The target is a SpoIIAA-like protein from Pontibacter.

Target sequence: MLYLKTEHIIIEYFAAEELVKSKWLQYVPSAEYRNILYTFLLMQEKYKISKWLADCSDAKVVRPVDQKFTVEEWGPKFLSSLHLQFMAIINPTDMFGRISVNFIMSQVNLVEHPVEVCFFDKPEDATLWLAVQTPKSSYGKPEGSPISDVQ

Starting minibinder sequence: EEEEEEEELSEEELEEEQRDLRQLFKNYLRQNGVSDSEVQDEIIDEFVDSFISRRKHADEEDEDPEEVLEELVELVLRALNGGFPIRIRRRQ

Modelled complex:
Amino acid sequence: MLYLKTEHIIIEYFAAEELVKSKWLQYVPSAEYRNILYTFLLMQEKYKISKWLADCSDAKVVRPVDQKFTVEEWGPKFLSSLHLQFMAIINPTDMFGRISVNFIMSQVNLVEHPVEVCFFDKPEDATLWLAVQTPKSSYGKPEGSPISDVQ
Amino acid sequence: EEEEEEEELSEEELEEEQRDLRQLFKNYLRQNGVSDSEVQDEIIDEFVDSFISRRKHADEEDEDPEEVLEELVELVLRALNGGFPIRIRRRQ
Repeated sequence: MLYLKTEHIIIEYFAAEELVKSKWLQYVPSAEYRNILYTFLLMQEKYKISKWLADCSDAKVVRPVDQKFTVEEWGPKFLSSLHLQFMAIINPTDMFGRISVNFIMSQVNLVEHPVEVCFFDKPEDATLWLAVQTPKSSYGKPEGSPISDVQ
Repeated sequence: EEEEEEEELSEEELEEEQRDLRQLFKNYLRQNGVSDSEVQDEIIDEFVDSFISRRKHADEEDEDPEEVLEELVELVLRALNGGFPIRIRRRQ
């Protein structure tokens, strides 16, 4: 299902797979970049998302001020999701895009992470890797027990 | 006449501007201990491409060209100092 399509990004959500695909299309000015990051947080509030494919192959530089925002303000909120477990990132071909993505992900993942992150050069490798992952039932079984008390 | 002034002498001046930009980038790197031999021409080309792309958005972001240049140089230095490979690896 197409969630959002702009000149800067395409975002798709696949409920049966608990998967978001995001594809960055070009350089994104700071205001729109931050709006996109907030959109990701809104999606995590509305949907169960255990898998994320971030296609950064056409991504460009992220300004240093926006990298700082991403690492310090956005990252902790994004990673606080109890559902997200697997993230595949397709590497940018642009050098400054690659520097940006590598720095952001190196800083965000250092604190604590139930999220397994893997980088790929080919989209098909990222897709296959996500397809074979089995999300753990993070909300699983504890809530199923209290209902039998009334009998 | 005004017609002459409006015609930018475009290709020669554009090429000279890019040559100056490449030299400026190399000078910044040298001032920070990065010799010309440590920076491949491919890296310089990507810097120029990124600078040109960013300049198209500078008005929207209240950035002048010097700020764009400084940000891109900062990222390269960060990658070199942080151990991030900046050479473009060829993957098949």

Every structure and outcome here is a computed prediction, not a laboratory measurement.

The first candidate changes the starting binder, our initial parent. Once S50P, E61H and V76W are made, the predicted interaction is badly undermined. In the parent, S50 and V76 lie against target F96, while E61 hydrogen-bonds to target Y27 and S30 and pairs with R63. The candidate has no reliable pose. Proline may disrupt helix 2 and tryptophan may crowd F96, but the effects cannot be separated.

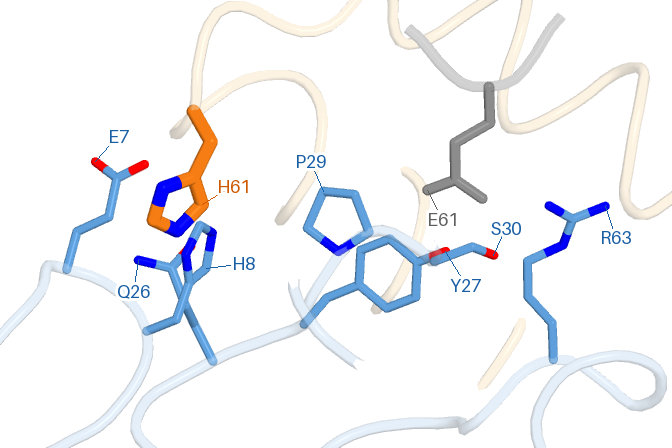
E61H overlaid on the parent's pose, with the old side chain gray, the new one orange, and target residues including Y27, S30 and R63 blue. Each close-up shows one of several predicted models, with close polar atoms joined by dashes; the discussion ignores those that don't recur across predictions.

The interaction made by the E61P, E71V, E74D variant is predicted to lose much of the parent's strength. Again the model cannot place the binder with confidence. Binder E61 and E71 both form salt bridges with target R63, which neither proline nor valine can do. D74 also has less reach than the glutamate that touches target P64.

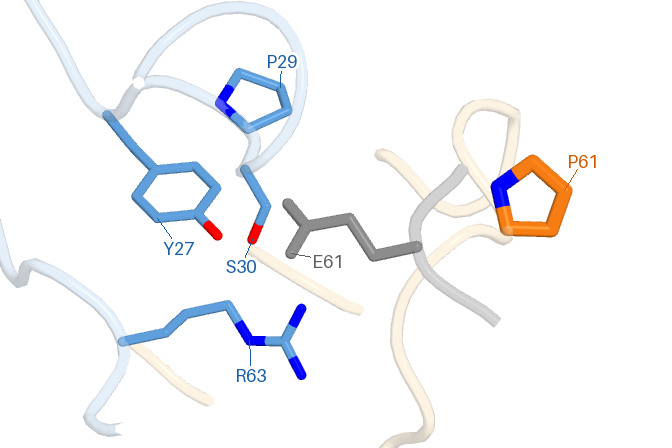
E61P overlaid on the parent's pose, near target Y27, P29, S30 and R63.

If R54W, E63W and A79I are made, binding is likely to be far poorer. In the parent, R54 rests on target Y27, V61 and R63, binder E63 pairs with that same arginine, and A79 meets target I99. No dependable pose emerges, so crowding by the larger side chains is only a guess.

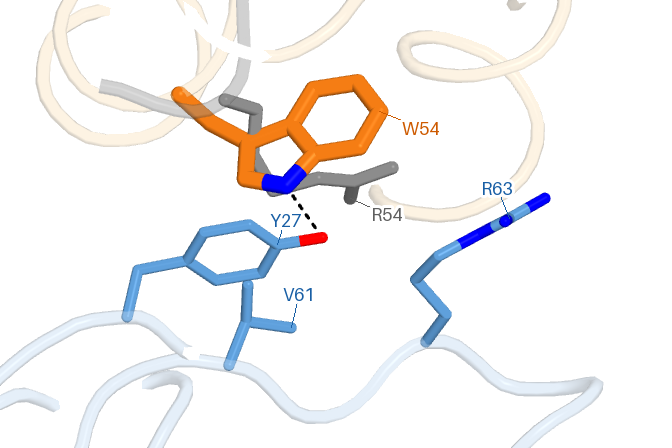
R54W beside target Y27, V61 and R63.

Together, R78I, A79L and R91K make the binder much weaker in the prediction, with no settled pose. Binder R91 has no steady contact, so suspicion falls on helix 3. Isoleucine cannot reproduce the hydrogen bond from R78 to target Q67, and leucine may be too large where A79 meets target I99.

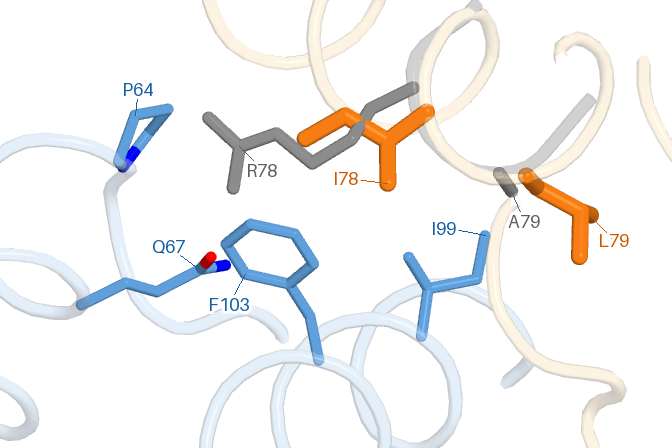
R78I and A79L with target P64, Q67, I99 and F103.

As far as predicted binding goes, S50F with E63D is detrimental. Binder D63 keeps the salt bridge to target R63. Position 50 trades target F96 for Y27 and V61, while binder R54 loses its packing on Y27, V61 and R63. The new ring seems to displace a neighbor. The starting design remains the parent.

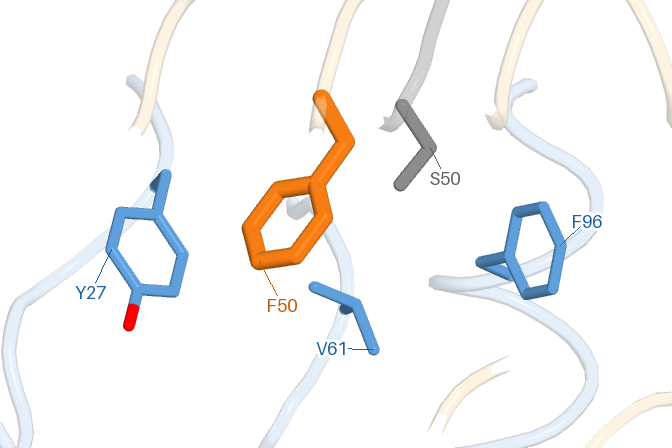
S50F among target Y27, V61 and F96.

Once F47V, R54L and R78F are made, the modelled interaction is severely weakened. V47 still touches target F96, L54 keeps Y27 and V61 but not R63, and F78 keeps F103 without the bond to Q67. Binder E61 also loses its hydrogen bond to target Y27. Much of the packing survives, so the missing polar contacts may matter.

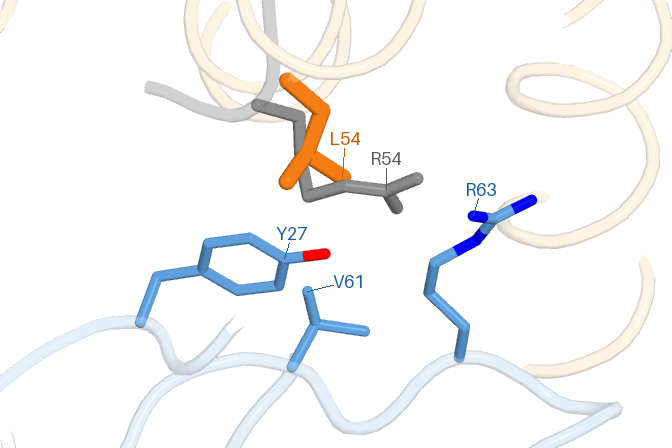
R54L next to target Y27, V61 and R63.

The interaction made by the I43V, L72G, I86V variant is predicted to gain strength over the parent. All three swaps shrink a side chain. V43 stays on target M95, G72 only grazes F96, and V86 leaves I99 and brushes M95. Binder H57 and E63 gain hydrogen bonds to target Q26 and Y27 respectively, though E61 loses its bond to Y27. Less bulk may let the helices settle more comfortably. This candidate becomes the parent.

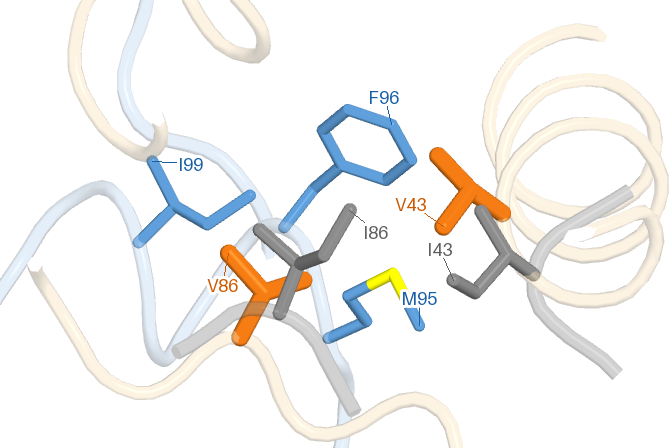
I86V and I43V with target M95, F96 and I99.

If E46D and E71D are made, binding is expected to be much poorer. Each acid loses one methylene. D46 still sits near the like-charged target D94 and touches M95 and F96, adding a bond to the M95 backbone. D71 keeps its salt bridge to target R63 and its contact with P64, losing only packing on R63. These small changes do not explain so large a drop.

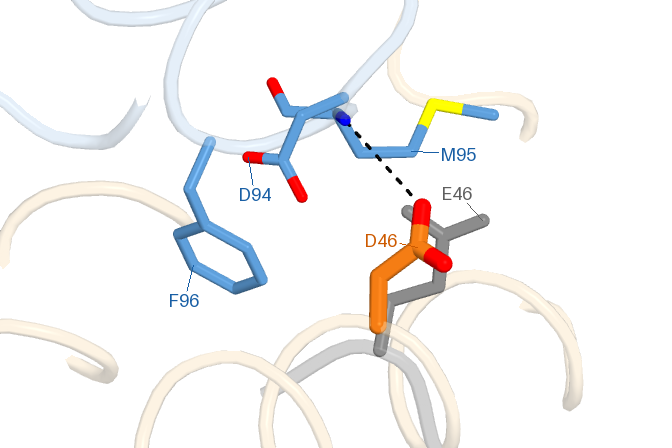
E46D beside target D94, M95 and F96.

R78Y alone makes the binder far weaker in the model. The arginine lies along target P64 and F103 and hydrogen-bonds to Q67. Tyrosine keeps F103, but otherwise turns to I99 and a hydrogen bond with S106. This single swap suggests that the long, flexible arginine reaches P64 and Q67 in a way the new contacts cannot replace, consistent with the candidates carrying I78 and F78.

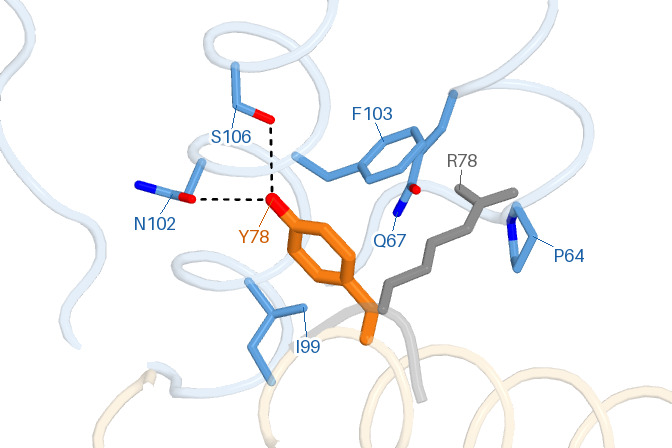
R78Y among target P64, Q67, I99, F103 and S106.

As far as predicted binding goes, V86E is beneficial. The valine in helix 4 hardly reaches target M95, and the glutamate has no steady target contact. Elsewhere, binder E42 gains contact with target M95 and binder F84 with I99. The benefit is probably indirect, perhaps through how the neighboring loop sits. E86 is carried forward in the new parent.

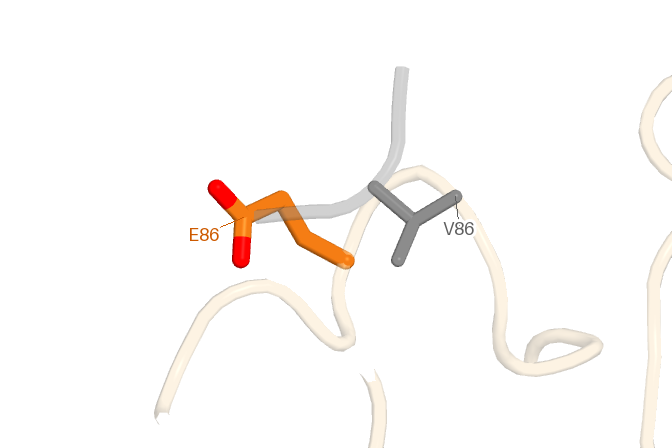
V86E with the earlier binder overlaid on the new pose and no target residue near enough to draw.

Once R54F and E71D are made, the predicted interaction is strengthened. R54 hydrogen-bonds to target Y27 but puts a positive charge beside target R63. Phenylalanine gives up the bond, removes the repulsion and spans Y27, V61, R63 and F96, while D71 keeps its salt bridge. The pose shifts: binder F47 gains target M95 and I99, S50 bonds to D94, and E46 moves away from that like charge.

The ring is the likelier contributor, since E71D also appears in a much poorer candidate, but it is not tested alone. Nor does any hydrophobic residue guarantee a gain, as the candidates with W54 and L54 fare badly alongside their other swaps. Both R54F and E71D pass into the parent.

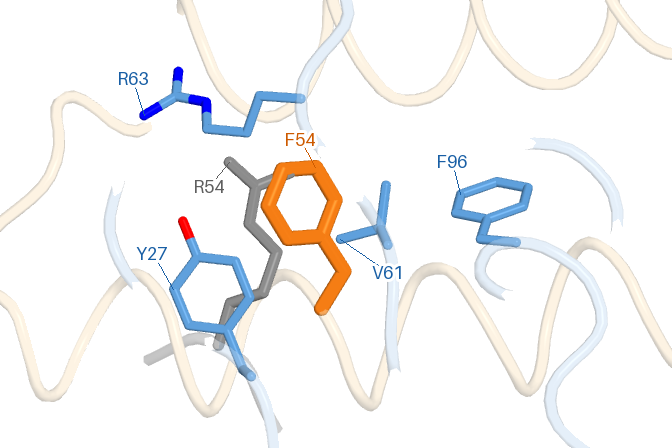
R54F with target Y27, V61, R63 and F96.

The interaction made by the G72L variant is predicted to fall far short of the parent's. Restoring leucine gives direct packing on target V61 and F96, where glycine scarcely touches F96. But the pose shifts, and binder F47 loses M95 and I99 while S50 loses its packing on M95. The space left by glycine apparently lets helix 2 sit well, so filling a gap can cost better contacts elsewhere.

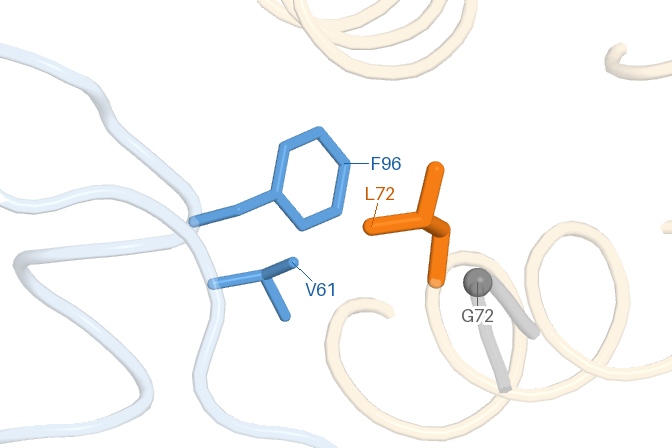
G72L near target V61 and F96.

If E63I and L75M are made, binding is likely to be comparable. I63 packs on target R63, giving up the salt bridge and the bond to Y27. M75 keeps leucine's contacts with target V61, P64, F96 and I99 and adds S100, while binder F54 and V76 lose F96. Gains and losses may cancel, and the parent stays.

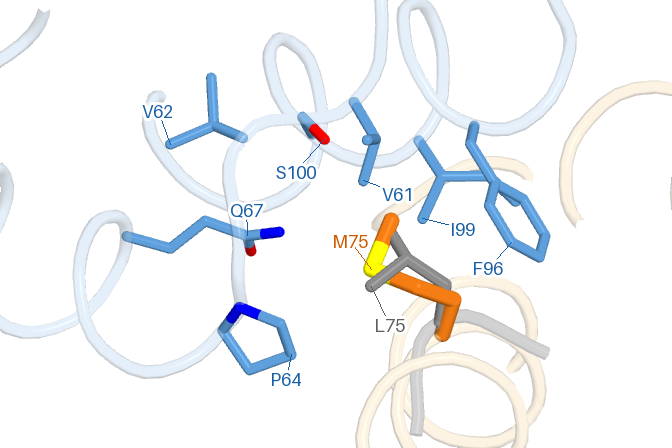
L75M among target V61, P64, F96, I99 and S100.

F25L, H57E and G82V together make the binder much worse in the prediction. Position 25 has no steady target contact either way. E57 keeps target Y27 and adds K60, and V82 packs on F103, which glycine only skims. The contacts offer no clear cause. Valine may strain the loop, or the loss of F25 may loosen the binder's own fold.

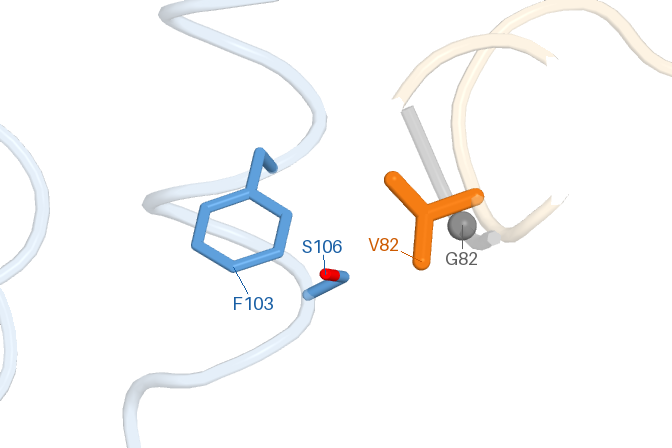
G82V near target F103 and S106.

As far as predicted binding goes, E16G with A79G is neutral. Position 16 makes no steady contact, and G79 keeps only a faint touch on target I99. Binder F47 loses I99 and F54 loses F96, while S50 gains a bond to the M95 backbone. Alanine's methyl group seems dispensable here, and neither swap is kept.

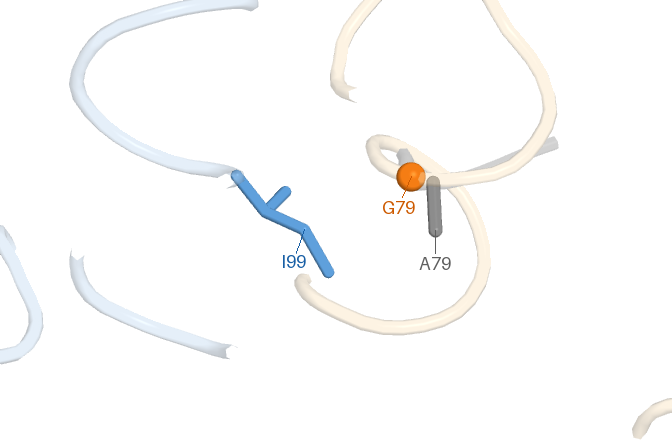
A79G beside target I99.

The best design overall is the parent produced by R54F and E71D. It differs from the start by I43V, R54F, E71D, L72G and I86E, and is predicted to bind far better, with a confidently modelled interface.

Final sequence: EEEEEEEELSEEELEEEQRDLRQLFKNYLRQNGVSDSEVQDEVIDEFVDSFISFRKHADEEDEDPEEVLEDGVELVLRALNGGFPERIRRRQ

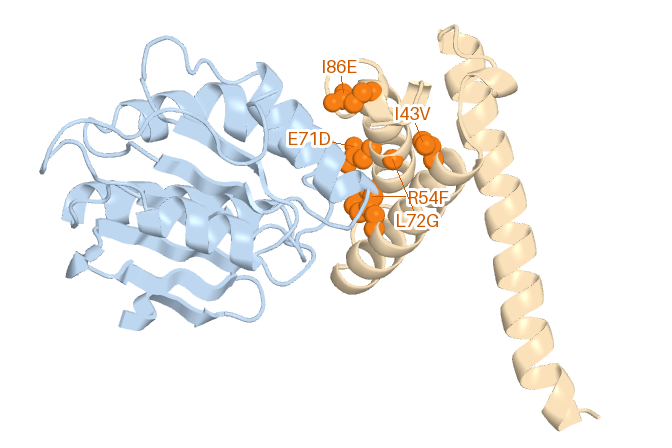
The final complex, with the target pale blue, the binder pale orange and the side chains changed from the start shown as orange spheres.

The predictions favor a binder that covers target V61, M95, F96 and I99 with hydrophobic side chains from helices 2 and 3. Binder F47, F51, F54, L75 and V76 do this, with methionine apparently acceptable at 75. Target R63 is best surrounded by acids, here binder E63, E67 and D71, and by an uncharged ring at 54 that also reaches Y27. Position 63 may be flexible, but arginine is strongly favored at 78, where it meets target P64, Q67 and F103.

Space matters too. The models favor glycine at 72, a small serine at 50 bonding to target D94, alanine or glycine at 79, and glutamate over valine at 86. Avoid leucine at 72 and tyrosine at 78, each very costly on its own in the predictions. On weaker evidence from combined swaps, also avoid proline in helix 2, added bulk at 50, 79 or 82, and stripping several acids from around target R63.